The target is a nucleotidyltransferase domain-containing protein from Candidatus Accumulibacter.

Target sequence: MFGHEQSRWDELLQVLRDTFQTNKDIHAAWYYGSVARGEDEPHSDLDIAVIAPDGRVDETVESVRQALREVEDRLYLSCSVVGLSPSDVARLSGGDDWWQNMARDAKILKGVGPEPYAAKLIRQSTKT

Starting nanobody, numbered sequentially along the chain: QVQLVESGGGLVQPGGSLRLSCVDSRSLLGSYVMNWYRQAPGKERELVAALPGRRSTYYADSVKGRFTISRDNAKNTVYLQMRDLKPEDTAVYYCNLGRGLFRDDGPWGQGTQVTVSS

Co-folded model of the target and the binder:
Amino acid sequence: MFGHEQSRWDELLQVLRDTFQTNKDIHAAWYYGSVARGEDEPHSDLDIAVIAPDGRVDETVESVRQALREVEDRLYLSCSVVGLSPSDVARLSGGDDWWQNMARDAKILKGVGPEPYAAKLIRQSTKT
Amino acid sequence: QVQLVESGGGLVQPGGSLRLSCVDSRSLLGSYVMNWYRQAPGKERELVAALPGRRSTYYADSVKGRFTISRDNAKNTVYLQMRDLKPEDTAVYYCNLGRGLFRDDGPWGQGTQVTVSS
């Protein structure tokens, strides 16, 4: 990736880091998929996972999408945002194929990576 | 007020195939998770398949290898191709424009009935 494409990805990733750093409802955030693997092609999406508290996932994802709209339009880039709660992560991390593929590729935007995050939740949920 | 509309259900014999459609007239950008849920009589609604990203898919264990979720952005349509259908797949199927996996909040439409029996 050279020239304008590299600059556009770098700018989008910086907007994401800035956006996530100031949002207290985002416990962790990752990007994954072809961009994270360095296998992106023209018109690839940036796949993003955002972790927010149970009951606040919808609001948090909408806030992220609103923050990204201008930069996506200006840079001609597209993000796919999926929100997960701690309960979703606990449910998926026990061997779900989608989780495993996402976690293998993930790069950190906020917090810790997918596997350390899931491990914390399992320890916390077993304490009741 | 525009909502997701499911279609393509019907009565089919075991081993048969159906393709469900869900028209999404609100979002053209693919930034939402597109989900298929199902609910059998007397059971809770369960997530069957999802598209968290354009090429990222989720499937429940009970349907892996038999169901395929896909999207046609030009038509604002999400499909659920169901193959090798079993009586256990009998349910009302709902699509949902979600912001995450395992969303169980409404509003829900009427859905489309799939009945697998001889």

All structures and binding outcomes here are computed predictions, with no assay behind them.

## Mutant 1: R54P

The binder's R54, in CDR2, rests against target D45 and forms a salt bridge with it. What does R54P do to affinity?

Prediction: Affinity falls sharply, and no reliable binding pose emerges. Proline removes the positive charge and restricts the backbone, and either could be responsible. The starting design stays the parent, the best design so far.

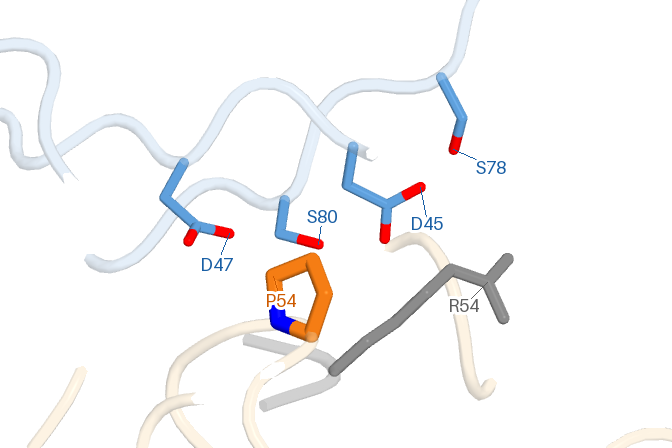
R54P overlaid on the parent's pose, with the old side chain gray, the new one orange, and target D45, D47, S78 and S80 blue. Only one of the repeated predictions is pictured each time, with dashes for its possible hydrogen bonds; the description keeps to bonds found in a majority of the models.

## Mutant 2: P52Q

Also in CDR2, P52 nestles against target V82 and W98. Does P52Q gain or lose affinity relative to the parent?

Prediction: It loses a great deal, and its placement becomes uncertain. A polar amide probably suits this hydrophobic patch poorly.

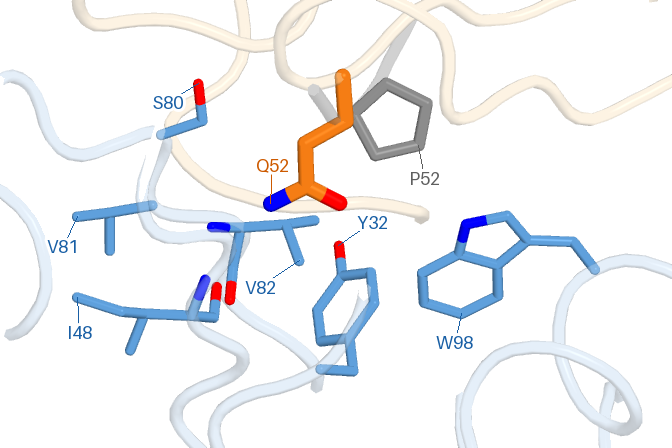
P52Q overlaid on the parent's pose, near target Y32, V82 and W98.

## Mutant 3: G30A

G30, in CDR1, only grazes target S80. Does G30A improve or worsen binding?

Prediction: It worsens binding greatly, leaving no dependable pose. So faint a contact doesn't explain this, though the loop may need a backbone shape that favors glycine.

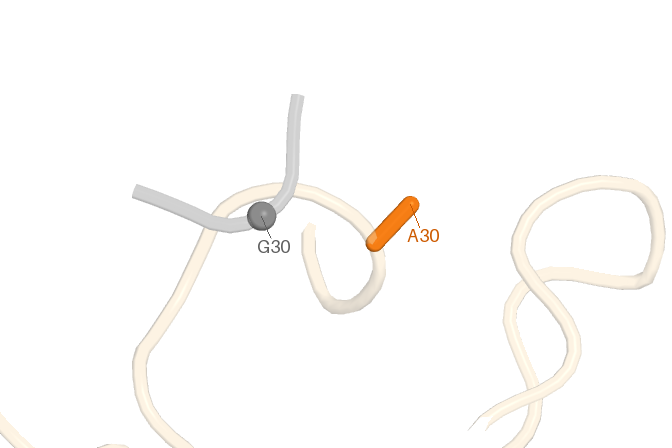
G30A overlaid on the parent's pose, with no target residue close enough to draw.

## Mutant 4: R54Y

R54Y puts an aromatic ring in place of the CDR2 arginine paired with target D45. Does this mutant bind more or less avidly than the parent?

Prediction: Far less avidly, with no clear pose. Tyrosine lacks proline's backbone constraint, so the missing charge looks like the common cause.

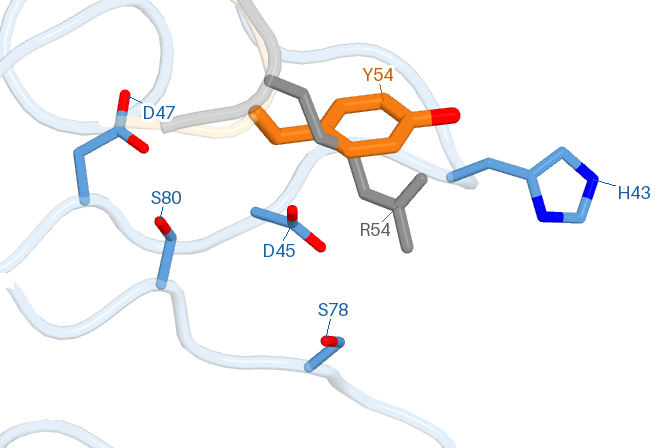
R54Y with target H43, D45, D47, S78 and S80.

## Mutant 5: L101V

In CDR3, L101 sits against target L84, L92 and W98. How does L101V affect affinity?

Prediction: Affinity drops steeply, and the binder can't be placed reliably. Valine is still hydrophobic, but it is shorter and branches nearer the backbone, so it may not reach this cluster.

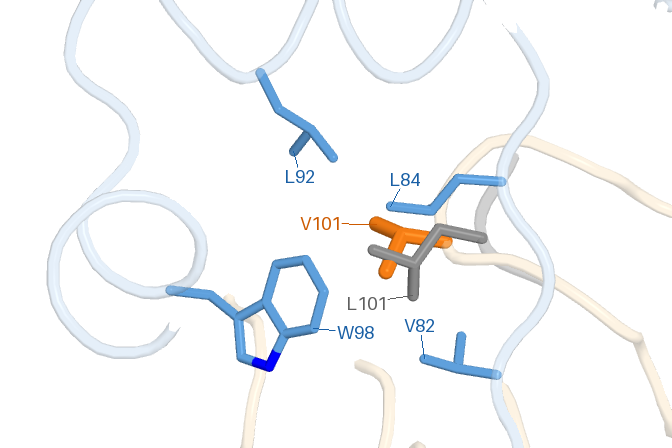
L101V overlaid on the parent's pose, near target V82, L84, L92 and W98.

## Mutant 6: S56D

S56, in CDR2, hydrogen-bonds to target W98. Is affinity lost or gained with S56D?

Prediction: It is gained, and this mutant becomes the parent. D56 hydrogen-bonds to and presses against both target Y32 and W98, while binder P52 loses its W98 contact. A carboxylate can accept bonds from both the tyrosine hydroxyl and the tryptophan NH, which plausibly outweighs repulsion from nearby target D47.

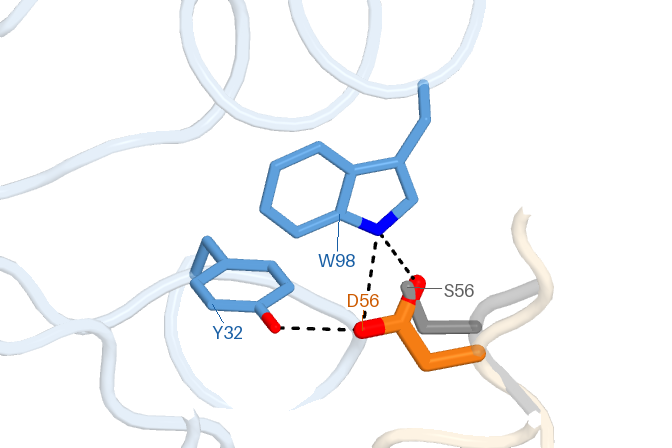
S56D with target Y32 and W98.

## Mutant 7: G53S

G53, in CDR2, lightly brushes target D47 and S80. Does G53S help or hurt binding?

Prediction: It hurts, so glycine stays. S53 touches and hydrogen-bonds to target D47, but binder D56 no longer packs against target Y32. The new bond may come at the expense of its neighbor's fit.

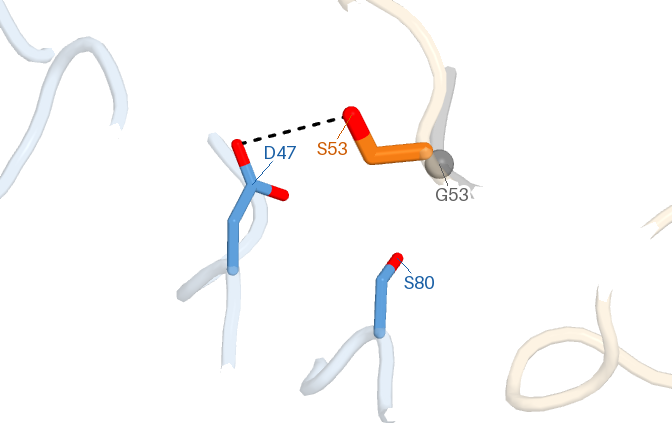
G53S with target D47 and S80.

## Mutant 8: G100D

G100, in CDR3, makes only glancing contact with target V82 and G83. Does G100D make the binder hold on less or more avidly?

Prediction: Much less avidly, without a trustworthy pose. There may be little room beside this target strand, and burying a charge there would be costly.

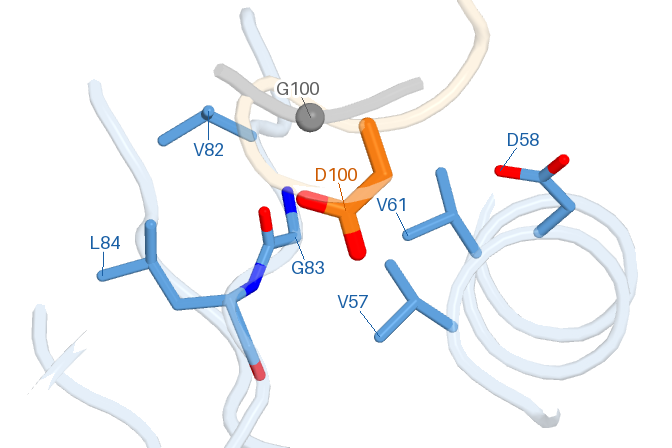
G100D overlaid on the parent's pose, near target D58, V61, V82 and G83.

## Mutant 9: P52L

In the current parent, CDR2's P52 leans on target V82 alone. What is the effect of P52L on affinity?

Prediction: Affinity increases, and P52L joins S56D in the parent. L52 reaches both target V82 and W98. Binder R54 trades its packing against target D45 for a backbone hydrogen bond, while binder D56 and Y58 stop packing against W98. Given the glutamine result, this patch seems to reward a longer side chain if it is nonpolar.

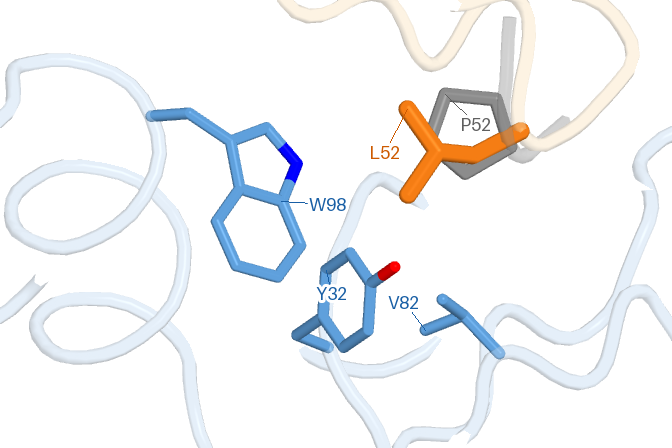
P52L with target Y32, V82 and W98.

## Mutant 10: R54P

CDR2's R54 now holds target D45 through a salt bridge and a backbone hydrogen bond. Does R54P gain or lose affinity in this setting?

Prediction: It loses heavily, and no convincing pose appears. Proline has neither a charge nor a backbone NH, so it probably forfeits both links.

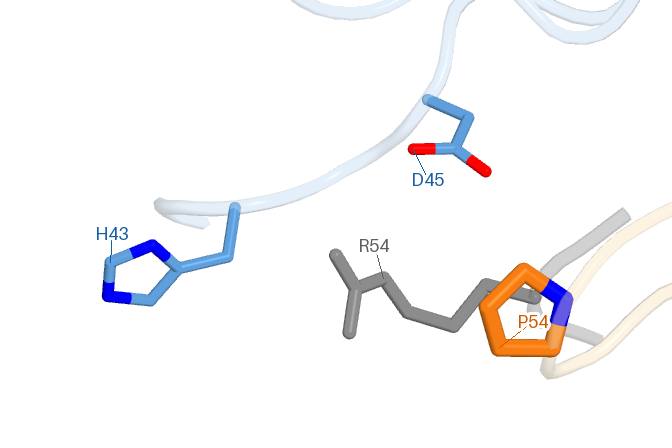
R54P overlaid on the parent's pose, near target H43 and D45.

## Mutant 11: F102M

F102, in CDR3, lies against the target's helical residues D88, R91 and L92. Is binding better or worse with F102M?

Prediction: Far worse, with the pose left uncertain. Flexible methionine presumably can't replace the broad, rigid face of the ring.

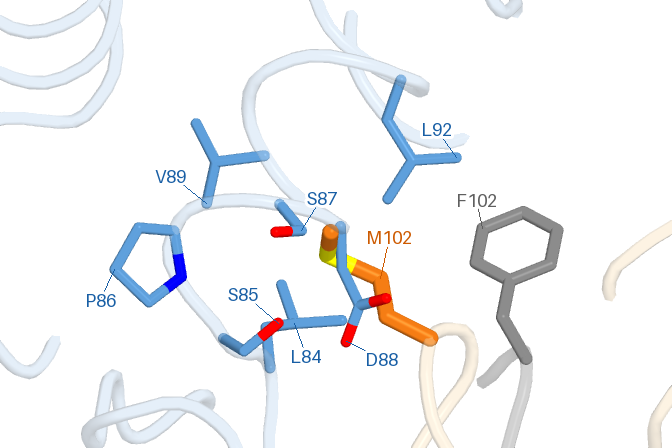
F102M overlaid on the parent's pose, near target L84, D88 and L92.

## Mutant 12: S31E

CDR1's S31 has no persistent target contact in this parent. Does the S31E mutant bind more or less avidly?

Prediction: More avidly, and the swap is carried forward with P52L and S56D. E31 forms a salt bridge with R69 on a target helix. Glutamate likely supplies the reach and charge that serine lacks.

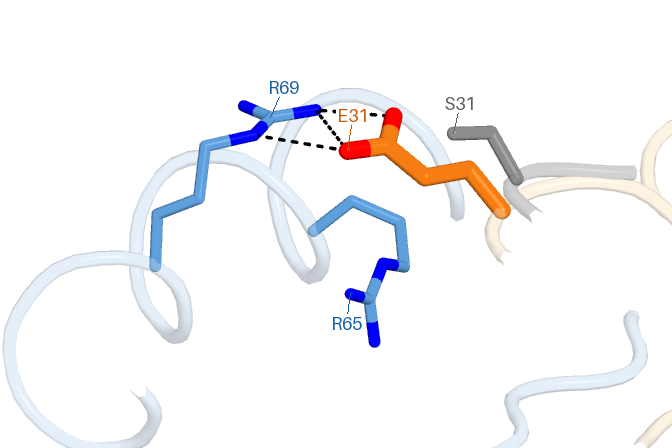
S31E with target R65 and R69.

## Mutant 13: G53S

CDR2's G53 now just skims target D45 and S80. How does affinity respond to G53S here?

Prediction: There is no discernible change, and the parent is kept. S53 hydrogen-bonds to target D47, and binder L52 gains a backbone bond to target S80. However, binder R54 loses its bond to target H43 and its salt bridge with D45, so the gains and losses may cancel.

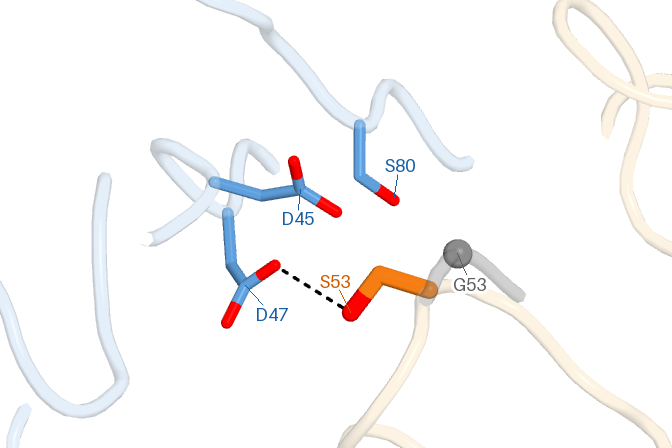
G53S with target D45, D47 and S80.

## Mutant 14: R54P

In this parent, CDR2's R54 bonds to the backbone of target H43 and engages D45 through packing, a backbone hydrogen bond and a salt bridge. Does R54P bring a loss or a gain in affinity?

Prediction: A large loss. P54 finds no lasting target contact, and binder K64 stops packing against target D97. The swaps adopted so far apparently can't make up for the arginine.

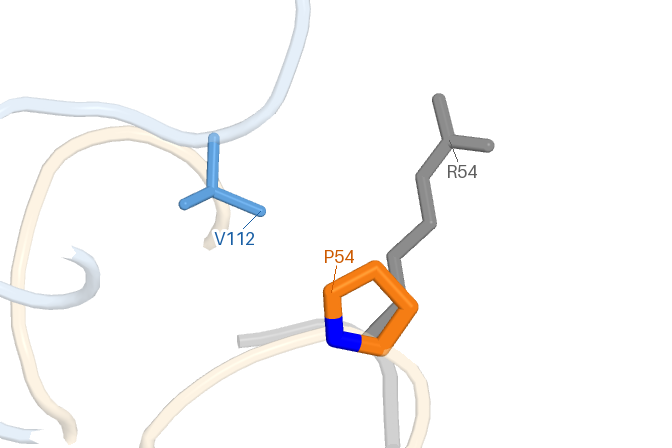
R54P with the parent overlaid on the mutant's pose, near target V112.

## Mutant 15: Y32L

The binder's own Y32, in CDR1, has no consistent target contact in this parent. Does Y32L improve or worsen binding?

Prediction: It worsens binding, so tyrosine stays. L32 makes no stable contact either, so the contacts offer no explanation.

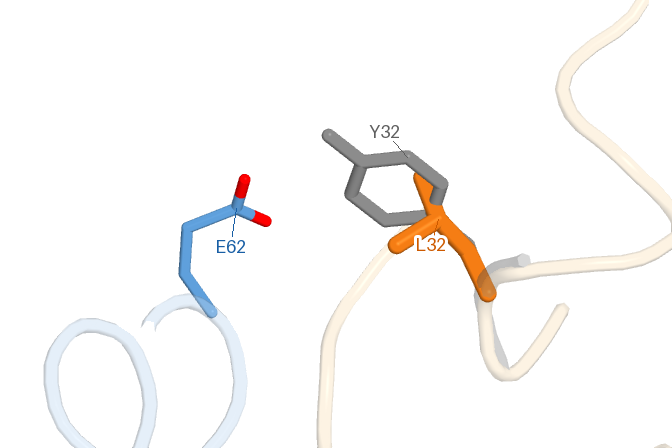
Binder swap Y32L with target E62.

## Mutant 16: D56F

CDR2's D56 hydrogen-bonds to target Y32 and W98, rests against that tyrosine, and sits near target D47. Does the D56F mutant bind less or more avidly than the parent?

Prediction: Far less avidly, with no reliable pose. Phenylalanine removes the like charge near D47, but adds bulk and can't make the hydrogen bonds that serine and aspartate offer, which probably matters more.

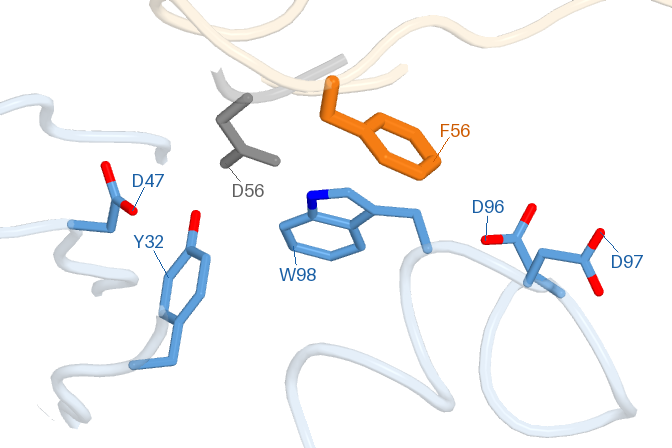
D56F with target Y32, D47, D96, D97 and W98.

## What this target wants

The best design carries S31E+P52L+S56D. It is predicted to bind far better than the start, with a confidently modelled interface.

Final sequence: QVQLVESGGGLVQPGGSLRLSCVDSRSLLGEYVMNWYRQAPGKERELVAALLGRRDTYYADSVKGRFTISRDNAKNTVYLQMRDLKPEDTAVYYCNLGRGLFRDDGPWGQGTQVTVSS

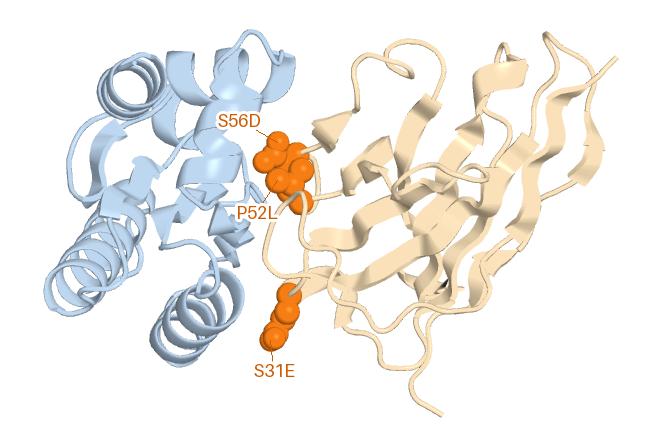
The final complex, with the target pale blue, the binder pale orange, and the side chains of S31E+P52L+S56D as orange spheres.

The predictions favor a hydrophobic center with closely matched shapes: leucine at binder position 52 against target V82 and W98, leucine at 101 against W98, and phenylalanine at 102 against D88, R91 and L92.

Around that center, they favor polar side chains suited to their local partners: arginine at binder position 54 for target D45, glutamate at 31 for target R69, and a compact hydrogen-bond acceptor at 56 for target Y32 and W98. Binder K64, R99 and R103 also form modelled salt bridges with target D97, E62 and D88, respectively, though no swap tests them.

In the binder, the predictions argue against glutamine at 52, losing the arginine at 54, a bulky ring at 56, shortening 101, or removing the rings at 32 and 102. They also favor keeping glycine at 30, 53 and 100, even though these residues hardly touch the target. As G53S suggests, an extra hydrogen bond is worth little if neighboring contacts are lost along the way.